Interface mutations in a minibinder against a bacterial Gfo/Idh/MocA family oxidoreductase

Target sequence: MKYGVFGAGRAGKIHARIVMDLGHEIVCIGDRREGASLKTKEVLSLNCDSYSSPAQMVSAHPEMEAAIIASHTKDHAHDALPFIKAQIPVYLEKPLTDDLRESFDFIENFGTDNNILQIGLQRRFDEALCYAKDLLDKGLIGEIREIRNILRDQYPPPPSYSSKGLIIDMGIHVADEAIWLTGEFPNSVWARVFEAKGYESPIDEGGNTAFVGFTTPSGIIGRLDLSRTHSSGYNNETYIIGTEGTIHVGRFAGYPGPIPVELWKSDGMLHELSKIFEMSYLEGDYPEFLPRFEKAFIQAHKHFVECVQNNKPFKVTQNDVLKAQVMVEAAHKSALDNAKIYQISYSDDLEEFREMCYGSNLLD

Starting binder sequence: MSKEKKLHKEVKEKLKELVEEMDKSPKMTYEEFQKLLEKYEKKVKKLFKKYNASKKDAYRNMRFFQDYAELYYELYIAPKNRKR

A model of the two together, with the target as the first chain:
């Protein structure tokens, strides 16, 4: 398949390399910064043309069959629209935008079509989490009582990094995971953010450790644990406690190690259905998350290609990321408002969902 | 394939050999497993010399090998030894 890539930074390079390794062609690359495109072409040994805007790429390359958008989050909607208007399927990095109102406005412009925009929420494609989801769907732990999603970075972001803080920036991944695994959108959310010892937060982040609590309509009790202070390395774990058993995904691994999925019953581990997965072994410099999730990115891109070539709807679309954005916005506002409990709800009707967010004070 | 990826591939081959030995002896005690693991750790260290592995790569490969082997014993061998 013939790709354009807009956003030639770290994320764009990762996605471009993955689709090239899958046997696809990069016909053009773009970034508002000419130096970024040039450097990424050198690293990837690409000889394609480069451009400064999505519109230029669409105009110059009528052969382009798909686009990857990995530009700055504030520009996602603006950068994606030229490709969408040209009927070019888009793989868009999360979030839709870095502003919840703009995210609602963006979706409204092209409706609920699930054939044009796949969102980079790669956990939905992770082997270990997919196996856990399969165990859940088979009813192996009964009804879910509790879920705990853990995401811990070892290091603070670099001084040049800018975000709306820990809960928004990191929490979206585990918010999506929780909604996906439970099959429910939360009805209440609260959070605290803290300054753990030995870490100096950027002034706009508000802290380096966060606890997000939530409940769902069926009575599931949930917790997201987020930090940038995990001295023992990058950490991802998920606990799902049901009426008839427990699933535990992952253990600590600050290196490219095994990923166990353990199924526990009242008389111990059910070994026949417990399984060990593996991280990717990567060379050189790479982001902390990449050994853990490279295989998930590969599967997400395989799915994207299959859907584009067979005219099938994408599994992970704008509505999925919008739900996660609403959840983390509620948690973020709670943390800024002394852990005030936010009541939220979901509707399949976009305008109704927007009105619910106004009623919850998330769109002021 | 890079030297680092070739090293990791051979480490995984040694892990497969260790797993096959564990599968052939499902009544293996933890102490017997530890001795078998030490035998294979020496084989893995020889691979580090063969590839002139950096300290980073030697560390990552040995930790992967050890943790996988320990998990495999815990998940698939220990239960058979205790549930008779």
């Amino acid at each position: 398949m013939k790709y354009g890539v807009f956003g030639a930074g770290r994320a764009g390079k990762i996605h471009a390399r993955i689709v090239m390794d899958l046997g696809h062609e990069i016909v053009c690359i773009g970034d508002r910064r000419e130096g970024a495109s040039l450097k990424t072409k050198e690293v990837l040994s690409l000889n394609c043309d480069s451009y400064s805007s999505p519109a230029q790429m669409v105009s110059a390359h009528p052969e382009m069959e798909a686009a990857i958008i990995a530009s700055h989050t504030k520009d996602h909607a603006h950068d994606a629209l030229p490709f969408i208007k040209a009927q070019i399927p888009v793989y868009l990095e999360k979030p839709l935008t870095d502003d919840l109102r703009e995210s609602f406005d963006f979706i409204e412009n092209f409706g609920t079509d699930n054939n044009i925009l796949q969102i980079g929420l790669q956990r939905r494609f992770d082997e270990a989490l997919c196996y856990a989801k399969d165990l859940l769907d088979k009813g192996l732990i009964g009804e879910i009582r509790e879920i705990r999603n853990i995401l811990r970075d070892q290091y603070p972001p670099p001084p040049s990094y800018s975000s709306k803080g820990l809960i928004i920036d990191m929490g979206i991944h585990v918010a999506d995971e929780a909604i996906w695994l439970t099959g429910e959108f939360p009805n209440s959310v609260w959070a605290r953010v803290f300054e753990a010892k030995g870490y100096e937060s950027p002034i706009d982040e508000g802290g380096n450790t966060a606890f997000v609590g939530f409940t769902t309509p069926s009575g599931i009790i949930g917790r997201l644990d987020l930090s940038r202070t995990h001295s023992s390395g990058y950490n991802n774990e998920t606990y799902i406690i049901g009426t008839e058993g427990t699933i535990h995904v992952g253990r600590f691994a600050g290196y490219p190690g095994p990923i166990p999925v353990e199924l526990w019953k009242s008389d111990g581990m059910l070994h026949e259905l417990s399984k060990i997965f593996e991280m990717s072994y990567l060379e050189g410099d790479y982001p902390e998350f990449l050994p853990r999730f490279e295989k998930a990115f590969i599967q997400a891109h395989k799915h994207f290609v299959e859907c584009v070539q067979n005219n099938k709807p994408f599994k992970v679309t704008q509505n999925d990321v919008l739900k996660a954005q609403v959840m983390v916005e509620a948690a973020h506002k709670s943390a800024l408002d002394n852990a005030k409990i936010y009541q939220i709800s979901y509707s399949d009707d976009l305008e109704e969902f927007r009105e619910m967010c106004y009623g919850s004070n998330l769109l002021d | 394939m890079s030297k680092e990826k070739k090293l990791h591939k051979e480490v995984k081959e040694k892990l497969k050999e260790l797993v096959e030995e564990m599968d052939k002896s499902p009544k293996m005690t933890y102490e017997e497993f530890q001795k078998l693991l030490e035998k294979y750790e020496k084989k893995v260290k020889k691979l580090f010399k063969k590839y002139n592995a950096s300290k980073k790569d030697a560390y990552r490969n040995m930790r992967f090998f050890q943790d996988y082997a320990e998990l495999y014993y815990e998940l698939y061998i220990a239960p058979k030894n205790r549930k008779r």

The site on the oxidoreductase comprises a loop from Arg251 to Pro258, strands bearing Pro260 and Ile276 with Met269 and His271 nearby, and a loop carrying Glu278, Tyr281 and Glu283. The 84-residue binder lays helix 3 across this surface, while helix 1 meets the Tyr281 loop. All structures and effects described here are computed rather than measured, and come from comparing predicted interfaces. Each variant is compared with the parent sequence, the best design up to that point.

As a result of K5Q and Y76Q, predicted affinity for the target rises. On helix 1, Lys5 rests against target Glu283, whereas Gln5 hydrogen bonds to the backbone of Tyr281. On helix 3, Gln76 keeps the tyrosine's bond to the backbone of target Ser274 and adds one to that of His271, while binder Tyr72 takes over the packing against Ile276. The new backbone bonds plausibly explain the gain, and both mutations are carried forward.

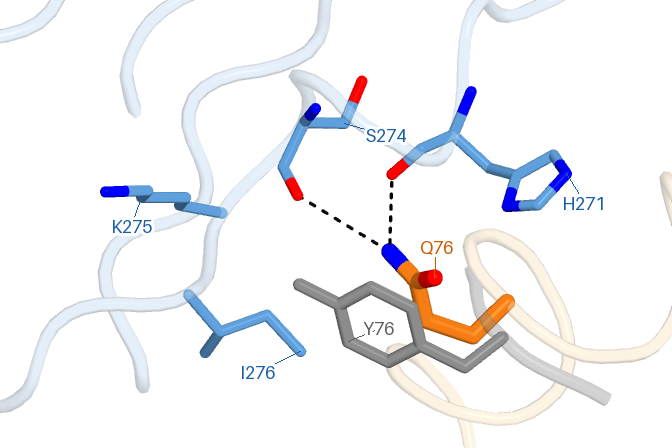
Y76Q near target His271, Ser274 and Ile276, with the old side chain gray, the new one orange and target residues blue. Here and below, any dashes link polar atoms that lie close in one sampled model; the text follows the consensus of the predictions, so the two can differ.

The N61H/L75Q variant is predicted to engage the target far less strongly than the parent sequence does. His61 touches target Tyr281 but lacks the hydrogen bond made by Asn61. Gln75 still lies against target Met269 and Ile276, placing a polar amide on a hydrophobic surface that probably suits leucine better. Either helix 3 mutation could be responsible, and neither is kept.

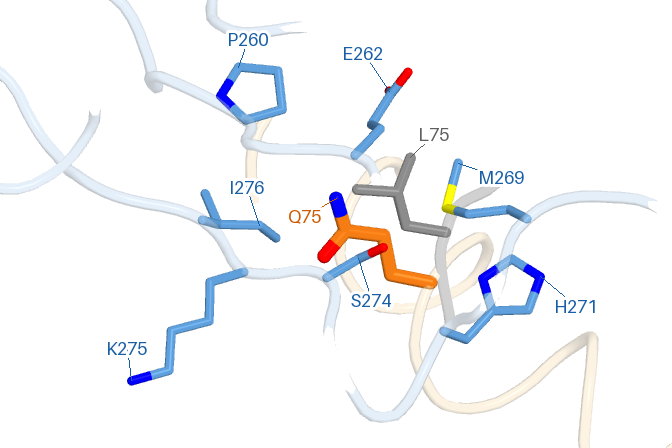
L75Q beside target Met269, Ser274 and Ile276.

The model indicates that H8Q with R60F greatly weakens the interface. Gln8 contacts target Tyr281 as the histidine does. Phe60 lies against target Tyr255, Pro256 and Tyr281, but cannot reproduce the arginine's hydrogen bond to the Leu282 backbone. Binder Ser2, Gln5 and Asn61 also lose their bonds to that loop, suggesting that aromatic packing is a poor substitute for this polar network. The parent sequence is retained.

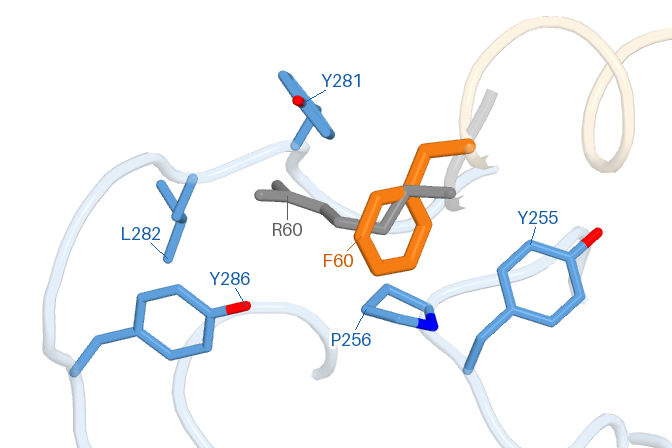
R60F among target Tyr255, Pro256, Tyr281 and Leu282.

With Q5K, R63K, Y72F and E74P, interaction with the target is expected to be strongly disfavoured. The binder cannot be placed reliably, so its new contacts are unknown. Proline removes the charge that pairs binder Glu74 with target Arg251 and may distort helix 3, although its effect cannot be separated from the others. All four mutations are dropped.

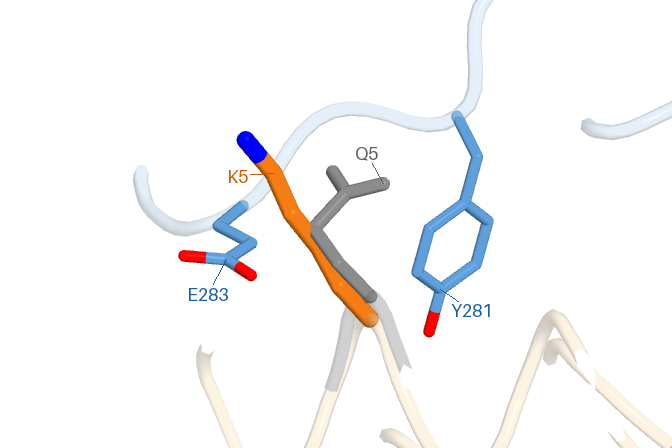
Q5K with target Tyr281 and Glu283.

For the Q5F/L71W variant, the computed strength of binding shrinks sharply. Phe5 leans on target Glu283 and gives up the bond to the Tyr281 backbone. Binder Leu71 fits against target Pro258, Pro260 and Ile276; tryptophan keeps the prolines but exchanges Ile276 for Arg251 and Ala253. The indole may be too bulky for the leucine's place, and the variant is set aside.

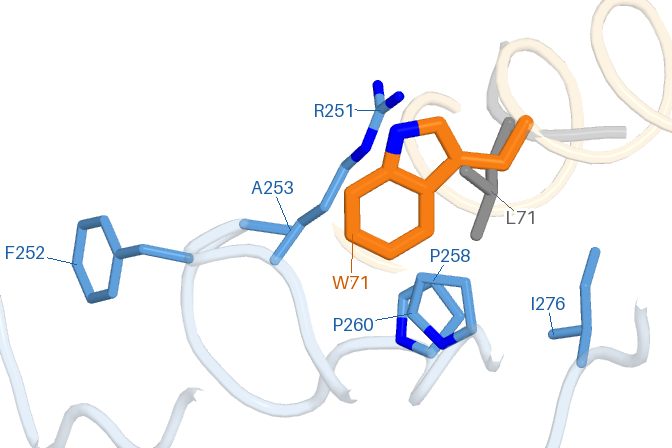
L71W with target Arg251, Ala253, Pro258, Pro260 and Ile276.

Judged against the parent sequence, the R60M/F64M/E74Q/L75A variant's modelled hold on the target is much looser. No dependable arrangement of the complex emerges, so only the old contacts offer clues. The mutations remove the arginine that bonds to target Leu282, the ring against Glu278, the charge facing Arg251 and most of the side chain covering Met269 and Ile276. Helix 3 probably loses too much support, and none is retained.

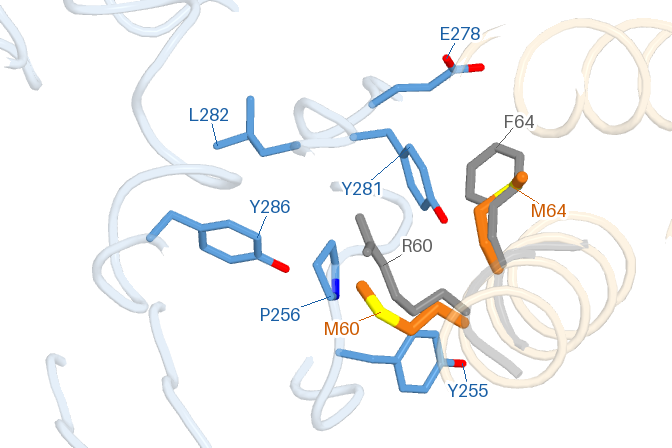
R60M and F64M with target Pro256, Glu278, Tyr281 and Leu282.

As a result of S2K and F64Y, predicted affinity falls. Near the binder's N terminus, Lys2 touches target Glu283 without the hydrogen bond that serine makes. Tyr64 gains a hydrogen bond to target Glu278, but binder Gln5 loses its bond to Tyr281 and binder Lys80 leaves His271. These losses appear to outweigh the gains, and the parent sequence stands.

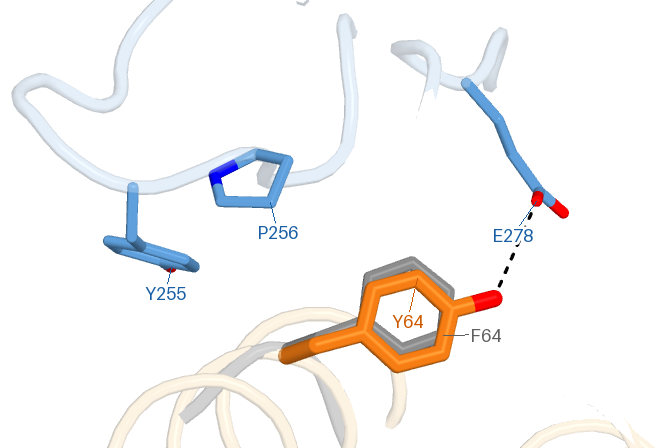
F64Y near target Tyr255, Pro256 and Glu278.

The E4D/R63P variant is expected to engage the target less strongly than the parent sequence does. Asp4, like Glu4, holds a negative charge close to target Glu283. Pro63 makes fuller contact with target Tyr255 than the arginine does, but proline may strain helix 3. Consistent with this, binder Arg60, Asp67 and Leu71 lose contact with Pro256, Phe252 and Ile276, respectively. Neither mutation is kept.

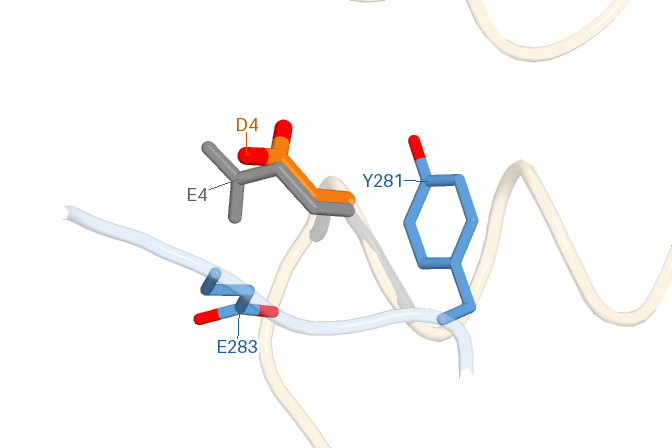
E4D beside target Tyr281 and Glu283.

According to the model, E4P with L75M strengthens the interface. Pro4 rests on target Glu283 without the like charge of glutamate, and sits near the start of helix 1, where proline is usually tolerated. Met75 keeps the leucine's contacts with target Met269 and Ile276 and extends to Pro260, Glu262 and Ser274. Reduced repulsion and broader packing may both contribute, and this variant becomes the parent sequence.

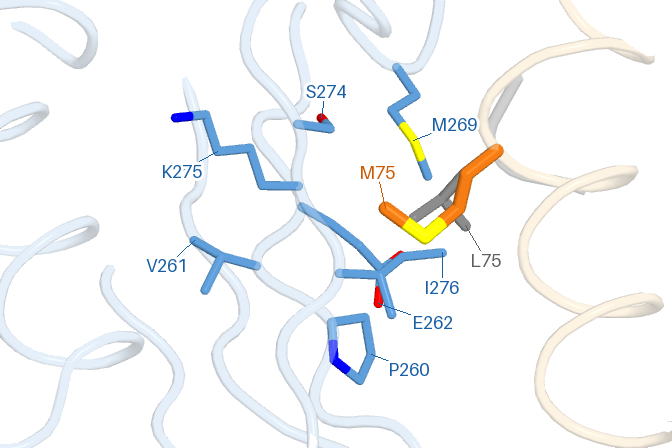
L75M among target Pro260, Glu262, Met269, Ser274 and Ile276.

With Q5A, L71Y, M75L and K83P, interaction is predicted to be heavily disfavoured. Ala5 has no amide to offer the backbone of target Tyr281. Tyr71 loses target Ile276, as tryptophan does at this position, and Leu75 withdraws from Pro260 and Ser274. Binder Lys83, in the terminal loop, only grazes target Met269, so its replacement probably matters least. The variant is discarded.

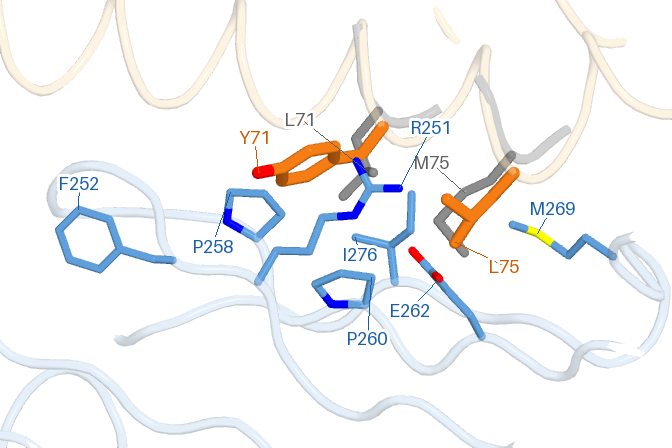
M75L and L71Y with target Pro258, Pro260, Met269 and Ile276.

For the E20D/D57V/R60E/R63K variant, the predicted strength of binding grows. Glu60 gives up the arginine's current hydrogen bond to target Tyr286 for one to Tyr281, and adds packing against Tyr255. Whereas Arg63 only brushes the target, Lys63 bonds to the backbone of Ala253 and lies along Tyr255. Val57 loses the aspartate's bond to Tyr281, and binder position 20, on helix 1, has no persistent target contact. Positions 60 and 63 are therefore the likeliest contributors, though neither is tested alone. All four mutations are carried forward.

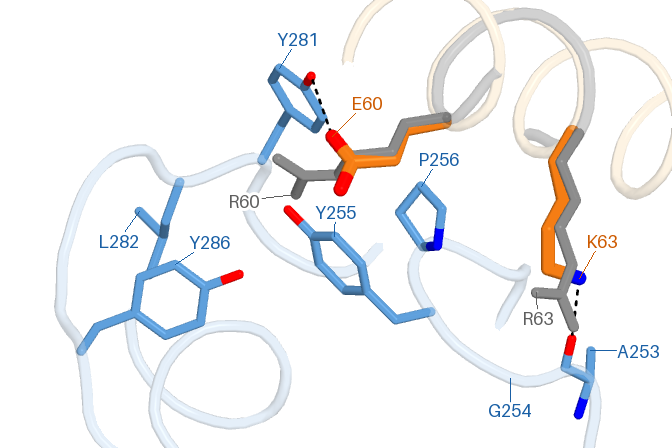
R60E and R63K with target Ala253, Tyr255, Tyr281 and Tyr286.

Relative to this parent sequence, the E60D/F64V variant's computed hold on the target is looser. Asp60 retains the charge but is a methylene shorter and makes no lasting contact, which suggests that reach matters here. Val64 touches target Pro256 instead of Glu278, and the salt bridge from binder Lys12 to Glu278 also disappears. Both mutations are dropped.

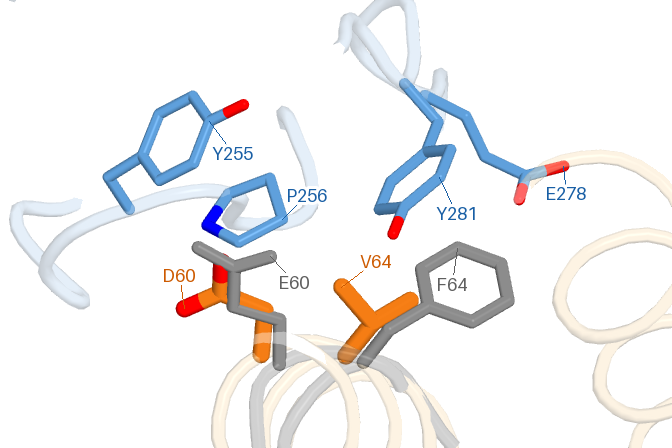
E60D and F64V near target Tyr255, Pro256, Glu278 and Tyr281.

As a result of Q5K and D67E, modelled affinity declines. Lys5 returns to target Glu283 and forfeits the bond to the Tyr281 backbone. On helix 3, Asp67 sits against target Pro258, whereas Glu67 only skims that loop, perhaps because it is too long to settle there. The parent sequence is unchanged.

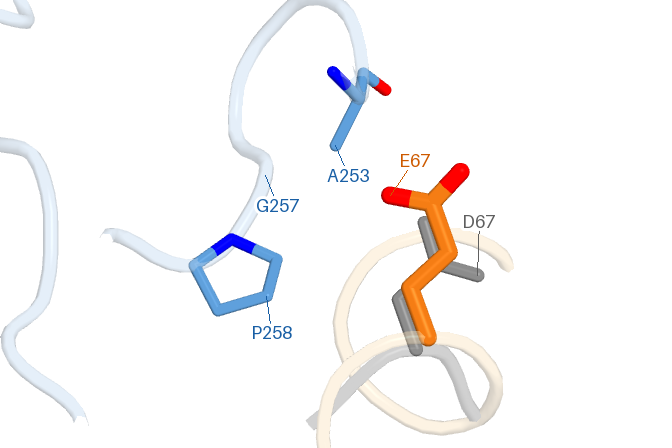
D67E beside target Ala253, Gly257 and Pro258.

The best design overall carries E4P, K5Q, E20D, D57V, R60E, R63K, L75M and Y76Q. Its interface is modelled with confidence, and it is predicted to bind far better than the starting design.

Final binder sequence: MSKPQKLHKEVKEKLKELVDEMDKSPKMTYEEFQKLLEKYEKKVKKLFKKYNASKKVAYENMKFFQDYAELYYEMQIAPKNRKR

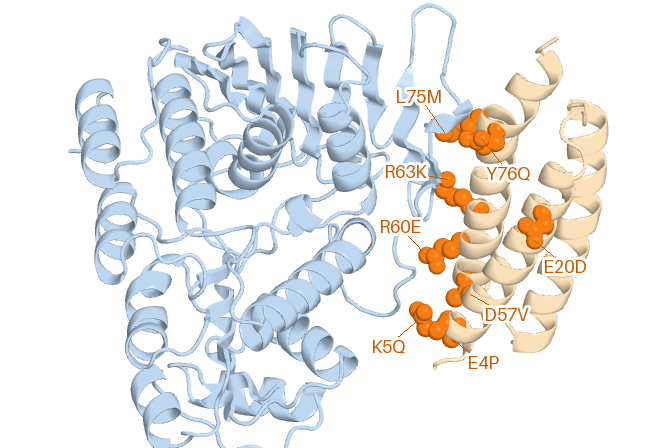
The final complex, with the target pale blue, the binder pale orange and side chains that differ from the start as orange spheres.

Because every variant combines mutations, the preferences of individual positions are inferred. The predictions favour a hydrophobic centre around target Pro260, Met269 and Ile276, covered by aliphatic Leu71 and flexible Met75 on the binder and flanked by Tyr68 and Tyr72. Around it, they favour polar binder side chains that reach the target's backbone: Gln5 to Tyr281, Lys63 to Ala253, and Gln76 to His271 and Ser274. Binder position 60 appears to need a long side chain able to hydrogen bond. The best design also retains binder Asn61 against Tyr281, Phe64 against Glu278, the short Asp67 against Pro258, and salt bridges from Lys12 to Glu278 and from Glu74 to Arg251. On the binder, the predictions argue against an acid at position 4, aromatic rings at 71, small or polar residues at 75, short or nonpolar ones at 60, and proline in the middle of helix 3.